The starting design was a nanobody that sat against a largely hydrophobic, helical face of an ANTAR domain-containing protein from Kribbella steppae.

Target sequence: MTVDDHGGSDRQPDDELDHPLVDSRETAALREQATEVLARYHQIELAEAAMLLFVLAEYRDCSVDALAVEVLRKAAARRATPDEPAS

Starting nanobody: QVQLQESGGGLVQPGGSLRLSCAASGFTYDFKIVGWFRQAPGKEREFVAASFERTGKENYADSVKGRFTISTDNAKNTVYLQMNSLNSGDTAVYYCAAAEFYEEQDGSPHFKFYWGQGTQVTVSS

Predicted complex (target, then binder):
């Protein structure tokens, strides 16, 4: 479970950046990358990880894109840990 | 035990419509999602649509937005996928899928995933 941080600091306000420059291709890429991270971390199939991403976003009451960003951020932090296992 | 039973697949012409059904029951936890995935020959299973029972919130893959609609009938414990404006790219085995999520008292997360048997949808002229 990548929801290892129960703090609300990962939650983005729903003040969606209101930026016309955010396109669906960029957000789809973020979701795909987060899905791959979840699949590796939990040792589950990509389809199951995609489902997990939506479940976690709903549980945290945030957008799927915001959760995807947080998943990627935590993955980068784990890579900085010297003894992080590959799983 | 969680049980998922799919129906409604078949052969349809381009531009046609089908409605898939998934009878879904036996869940233990309150926080769950039911949805649809599909797998075309030689490809990975991909997400299509999902619905949360508690909130009714719906999520769709970009490739099906505006054409597919997920809905639920809680009285029948059934999730539907209405598929309109079908094209050859929609040919696949469609799976009903479910996930349960809960946290233990110490914050440890738990997930369980369930899959139906699959129903074939073929879009052909």
């Amino acid at each position: 479970m990548t929801v290892d941080d129960h703090g609300g600091s990962d939650r983005q306000p729903d003040d969606e950046l209101d930026h016309p420059l955010v396109d669906s291709r960029e957000t789809a890429a973020l979701r795909e990358q987060a899905t791959e991270v979840l699949a590796r971390y939990h040792q589950i199939e990509l389809a199951e990880a995609a489902m997990l991403l939506f479940v976690l976003a709903e549980y945290r009451d945030c957008s799927v894109d915001a959760l995807a960003v947080e998943v990627l951020r935590k993955a980068a932090a784990r890579r900085a840990t010297p003894d992080e296992p590959a799983s | 035990q969680v049980q998922l039973q799919e129906s409604g697949g078949g052969l349809v012409q381009p531009g046609g419509s089908l409605r898939l059904s998934c009878a879904a029951s036996g869940f233990t936890y309150d926080f769950k999602i039911v949805g649809w995935f599909r797998q075309a020959p030689g490809k990975e299973r991909e997400f299509v649509a999902a619905s949360f029972e508690r909130t009714g919130k719906e999520n769709y893959a970009d490739s099906v937005k505006g054409r597919f609609t997920i809905s639920t009938d809680n009285a029948k414990n059934t999730v539907y996928l209405q598929m309109n404006s079908l094209n050859s790219g929609d040919t696949a085995v469609y799976y009903c899928a479910a996930a349960e999520f809960y946290e233990e008292q110490d914050g440890s997360p738990h997930f369980k995933f369930y899959w139906g048997q699959g129903t074939q949808v073929t879009v052909s002229s």

Residues are numbered sequentially along each chain, not by an antibody scheme. The binder's F37, W115 and CDR3 residue F113 gathered around target M51, while F101 and F111 covered target L52, V55, L56 and Y59 between them. In CDR2, F52 lay on target F54, V55 and E58, and K57 formed a salt bridge with that glutamate. All structures and outcomes here were computed by a prediction model, and none was measured in an assay. Every edit was to the binder, and each variant was compared with the incumbent, the best design up to that point.

F101L + F113W was predicted to weaken binding. In CDR3, F101 had covered target V55, L56 and Y59, and F113 had touched target I44, E48 and M51. The variant could not be placed reliably, so its own contacts are unknown.

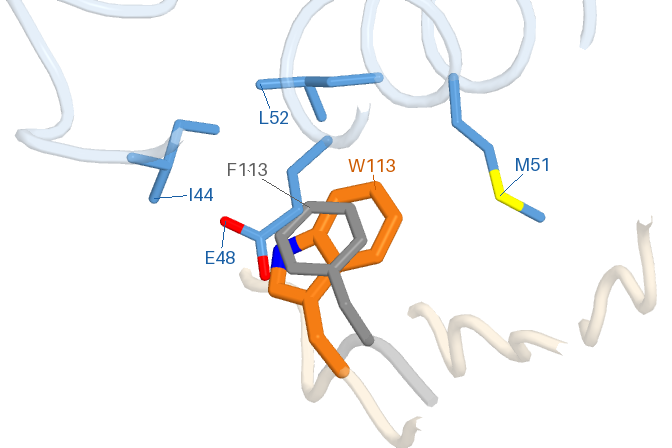
F113W is shown with target I44, E48, M51 and L52, the old side chain in gray, the new in orange and the target's residues in blue. In every panel, a dashed line is a polar contact in that particular model; only those that persist from model to model count as bonds in the text.

E103P + P109D left predicted binding about the same. Proline at CDR3 position 103 still rested on target Y59 without the glutamate's hydrogen bond, suggesting that bond was dispensable. Neither residue at 109 made steady contact.

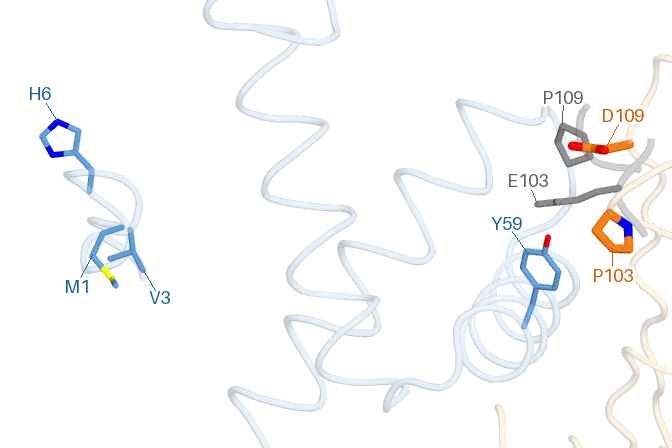
E103P and P109D are shown with target M1, V3, H6 and Y59.

With F113L alone, the modelled interface deteriorated. Leucine kept target E48 and M51 but fell short of I44, and binder K57 lost its salt bridge. The broader aromatic ring probably filled this site better.

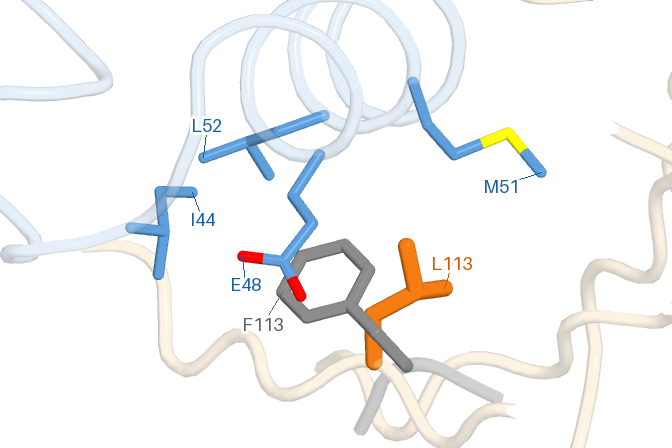
F113L is shown with target I44, E48, M51 and L52.

F52N + E103V was predicted to strengthen binding greatly, and became the incumbent. In CDR2, asparagine gave up the ring's contacts with target F54 and V55 but hydrogen-bonded to target E58, a plausible match of amide donor and carboxylate. V103 kept a nonpolar contact with target Y59. Binder I33 now reached target F54, and framework F47 moved onto target A50 and M51. Neither edit was tested alone.

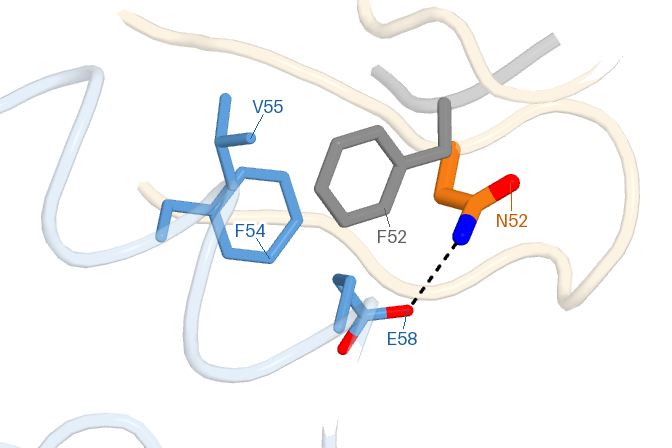
F52N is shown with target F54, V55 and E58.

I33V + S51F + E58D + F111E was far inferior by the score, and no dependable pose emerged. Binder S51 and E58 had only grazed target F54, but I33 had covered target M51, F54 and V55, and F111 target H42 and L52. Shortening I33 and putting a charge beside the leucine may both have been costly.

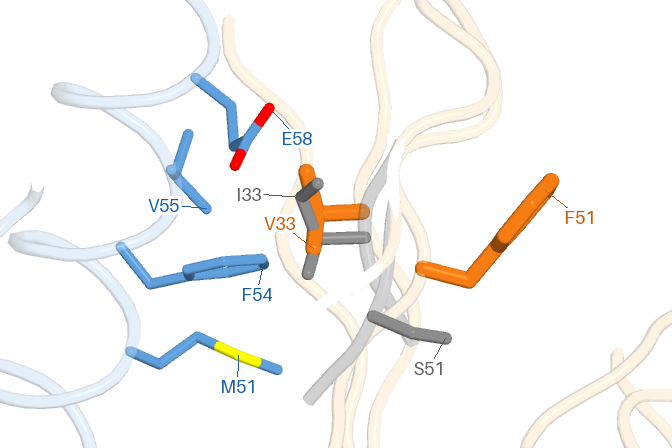
I33V and S51F are shown with target M51, F54, V55 and E58.

I33L + N59Y + F101Q + F113M was predicted to impair binding severely. The edits reshaped I33, enlarged N59 beside target F54 and removed the CDR3 rings lying over target M51 and L56. With the pose uncertain, no single cause could be identified.

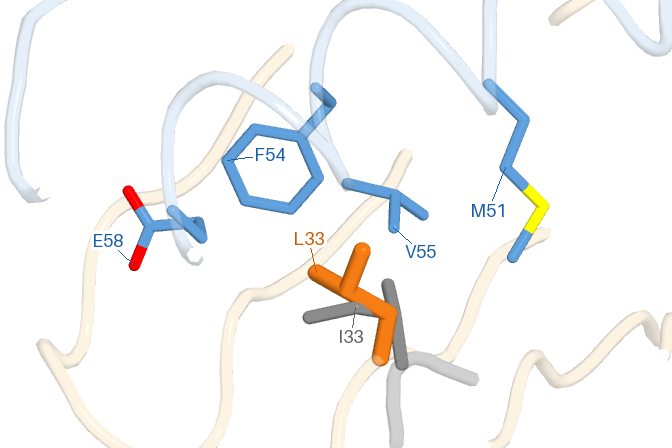
I33L is laid onto the earlier design's pose, with target M51, F54, V55 and E58.

The modelled interface deteriorated with F31M + A50L + K57F + F101Y. Y101 kept the same partners and L50 added target M51, but M31 lost target Y59. F57 exchanged salt bridges to target E58 and D61 for packing on F54. Removing a positive charge from this acidic patch may have hurt, although binder R54 now paired with target E58.

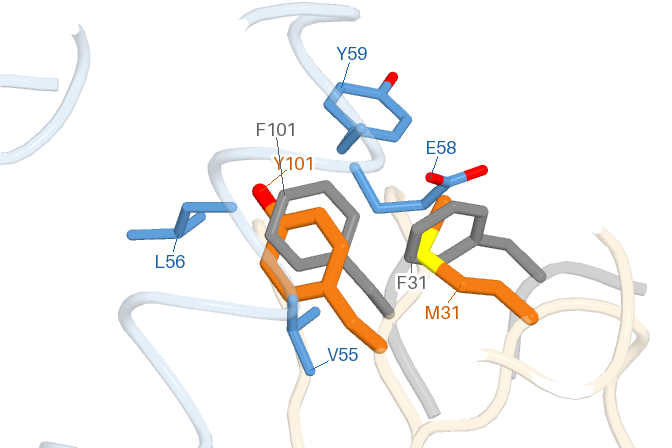
F101Y and F31M are shown with target V55, L56, E58 and Y59.

A50W + K57M + F111S + F113K was predicted to weaken binding sharply, and gave no trustworthy pose. It put a bulky ring beside target F54, removed the salt-bridging lysine and replaced the phenylalanines around target M51 and L52 with polar residues, any of which could have disturbed the fit.

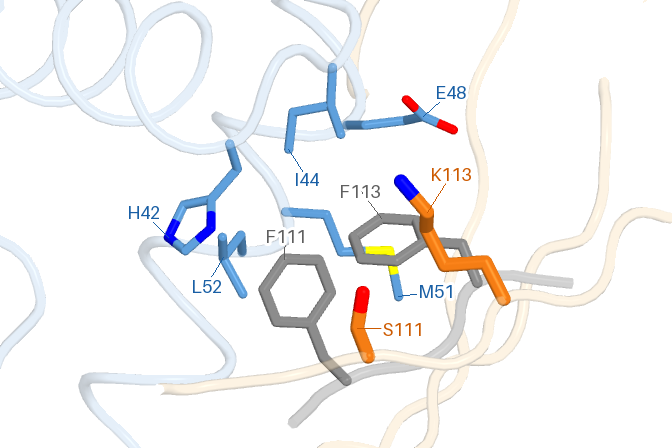
F113K and F111S are laid onto the earlier design's pose, with target H42, I44, E48, M51 and L52.

T55D + F113L was inferior by the score. In CDR2, T55 had hydrogen-bonded to target E58, whereas aspartate, bearing the same charge as that partner, made no steady contact. The binder adopted a different pose, in which L113 kept target M51, lost E48 and L52, and formed a backbone hydrogen bond with target M1.

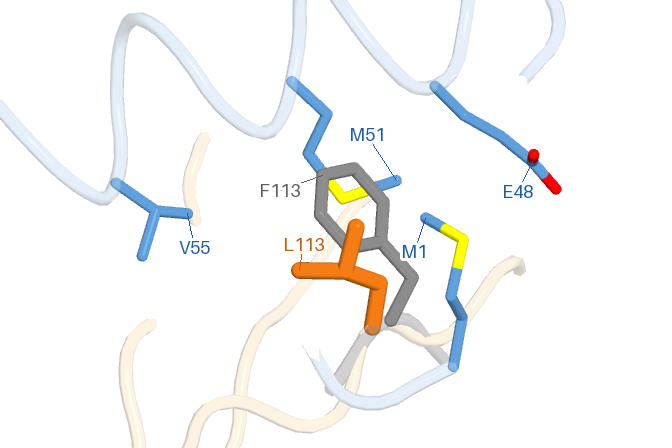
F113L is shown with target M1, E48, M51 and V55, the old binder laid onto the new pose.

E58T, in the binder's CDR2, was predicted to improve binding and was carried forward. Both side chains merely brushed target F54, so the contacts did not explain the gain. Removing a negative charge near an acidic part of the target was one possibility.

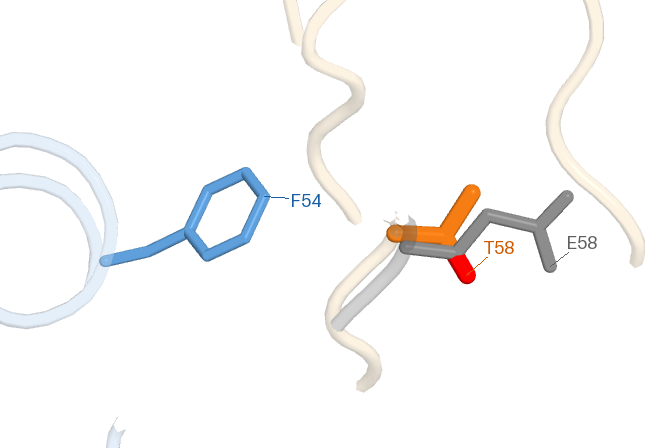
The binder's E58T is shown with target F54.

V34I + T55G + T58I + F113W made the modelled interface deteriorate markedly. Positions 34 and 58 remained peripheral, but glycine lost the hydrogen bond to target E58. W113 kept target M51 and traded E48 for L52, while binder F111 left target H42, perhaps displaced by the larger ring.

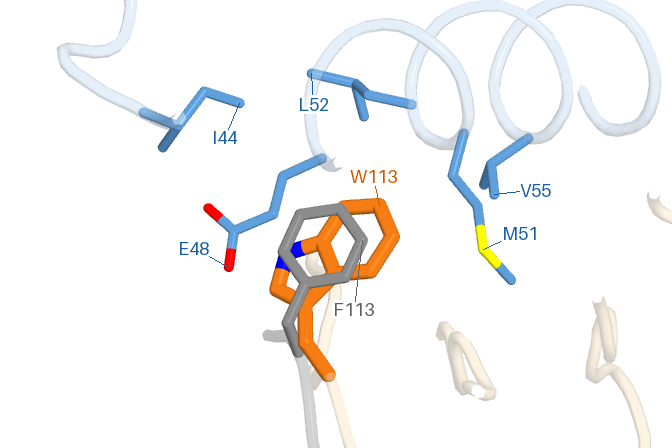
F113W is shown with target I44, E48, M51, L52 and V55.

N52L + F113V was far inferior by the score. Leucine still touched target E58 but could not hydrogen-bond to it, and binder F31 lost target E58 and Y59. V113 retained target E48 and M51, though presumably over less surface than a ring.

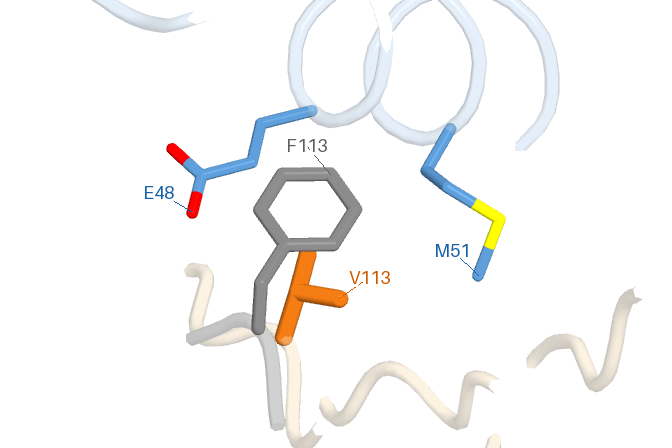
F113V is shown with target E48 and M51, the old binder laid onto the new pose.

E53R + K57R + Q105F + P109Y was predicted to strengthen binding and became the incumbent. R53 and F105, like their predecessors, made no steady contact. R57 formed salt bridges with both target E58 and D61, where the lysine had by then held only D61. Unlike proline, Y109 hydrogen-bonded to target H42 and lay against H42, L52 and L56, a mixed surface suited to a ring with a hydroxyl. Positions 57 and 109 were the likeliest contributors, but neither was isolated.

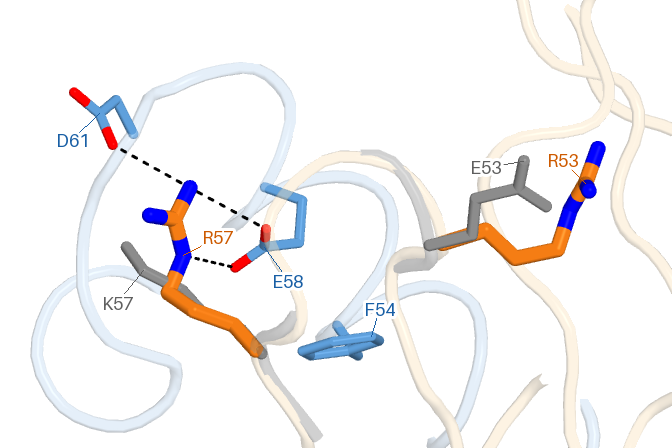
K57R and E53R are shown with target F54, E58 and D61.

V34L + R54K + R57G + D106G was predicted to impair binding. Positions 34, 54 and 106 had little or no target contact before or after. Glycine at 57 gave up the salt bridges to target E58 and D61, the most apparent loss.

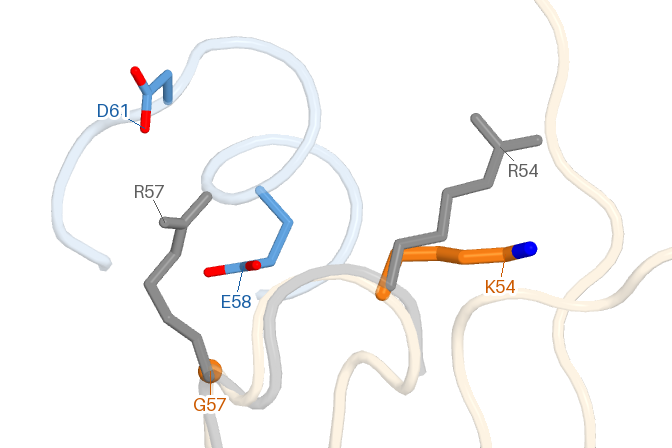
R57G and R54K are shown with target E58 and D61.

The modelled interface deteriorated greatly with A50N + S51N + T55W + Y109P, and the pose shifted. N50 stayed on target F54, N51 drew away from it, and W55 hydrogen-bonded to target D61 instead of E58. Restoring proline at 109 erased the tyrosine's contacts with target H42, L52 and L56.

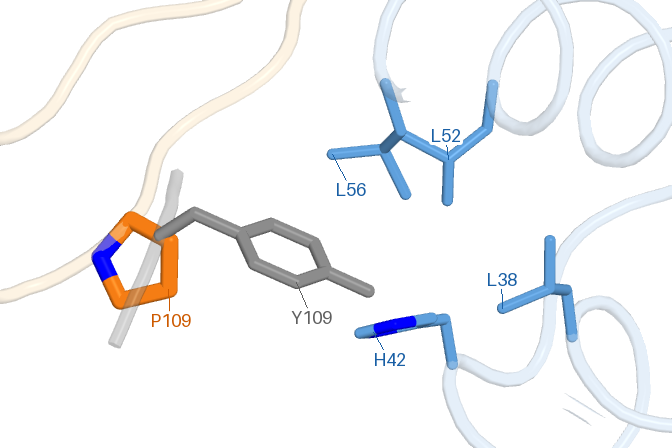
Y109P is shown with target L38, H42, L52 and L56.

R57K + N59V + V103F + Y109H was predicted to weaken binding. Lysine touched target E58 without forming salt bridges, V59 kept target F54 but exchanged V64 for V3, and F103 scarcely reached target Y59. Histidine at 109 made no steady contact, suggesting that not just any ring would serve there.

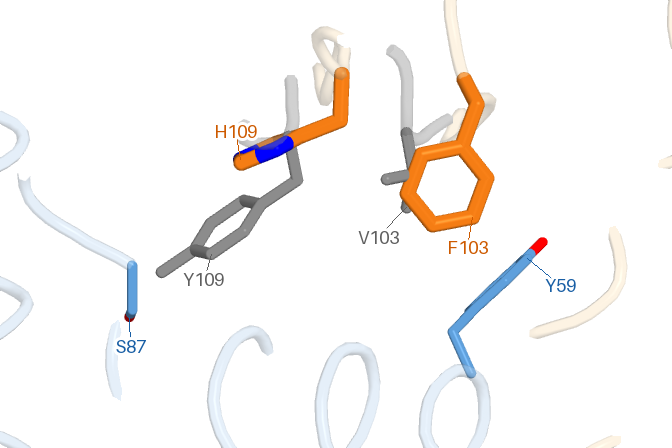
Y109H and V103F are shown with target Y59 and S87, the old binder laid onto the new pose.

D30S + F31I + K32N + V34M was about level by the score and was not kept. In the incumbent, CDR1 positions 30 to 32 had no steady target contact and 34 only grazed target M51. The replacements behaved likewise, which probably explained the tolerance.

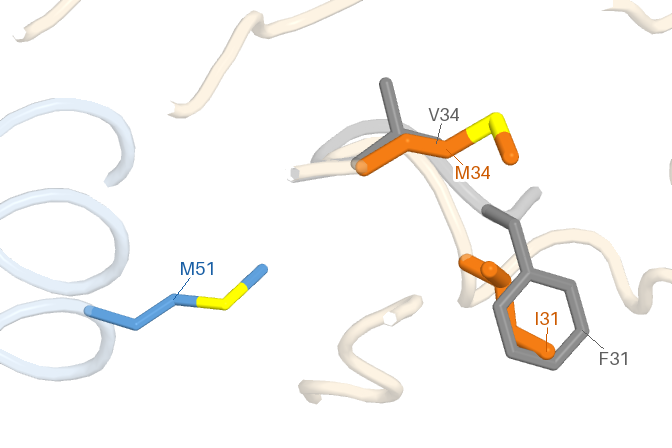
V34M and F31I are shown with target M51.

F101I + F113Y left predicted binding essentially unchanged, and the incumbent stood. I101 kept target V55 but lost L56 and Y59. Y113 preserved the packing on target E48 and M51 and hydrogen-bonded to the backbone of E48 and L52, so a gain may have offset a loss.

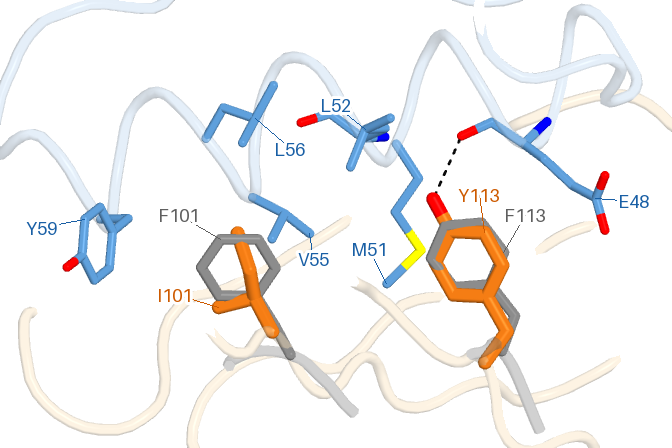
F113Y and F101I are shown with target E48, M51, L52, V55, L56 and Y59.

The best design carried F52N + E53R + K57R + E58T + E103V + Q105F + P109Y. Its interface was modelled with confidence, and it was predicted to bind far better than the start.

Final nanobody: QVQLQESGGGLVQPGGSLRLSCAASGFTYDFKIVGWFRQAPGKEREFVAASNRRTGRTNYADSVKGRFTISTDNAKNTVYLQMNSLNSGDTAVYYCAAAEFYVEFDGSYHFKFYWGQGTQVTVSS

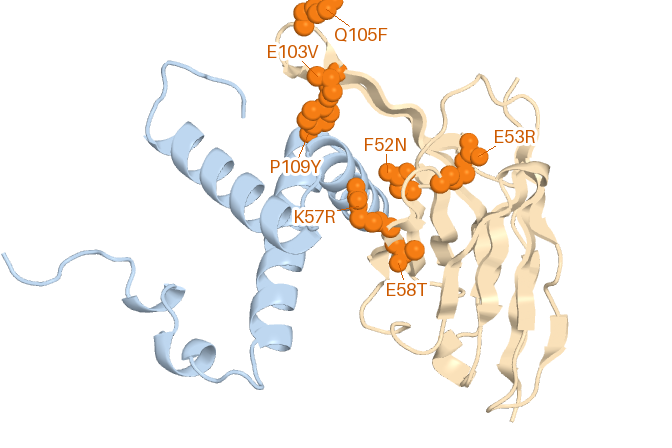
The final complex is shown with the target in pale blue, the binder in pale orange and the side chains that differ from the start as orange spheres.

Overall, the predictions favored hydrophobic cover for the target's M51, L52, F54, V55, L56 and Y59, supplied by binder I33, F37, F47, F101, V103, F111 and F113. Position 113 seemed to want phenylalanine or possibly tyrosine, since every variant with an aliphatic, charged or tryptophan side chain there fared worse. Tyrosine at 109 extended the cover and offered a hydrogen bond to target H42. At the acidic edge formed by target E58 and D61, the favored binder residues were hydrogen-bond donors and a positive charge: N52, T55 and R57. The predictions argued against acidic residues at binder 55 and 58, against losing those donors or that charge, and against polar replacements for the CDR3 phenylalanines. Only F113L and E58T were tested singly, so the other preferences remain inferences from combined edits.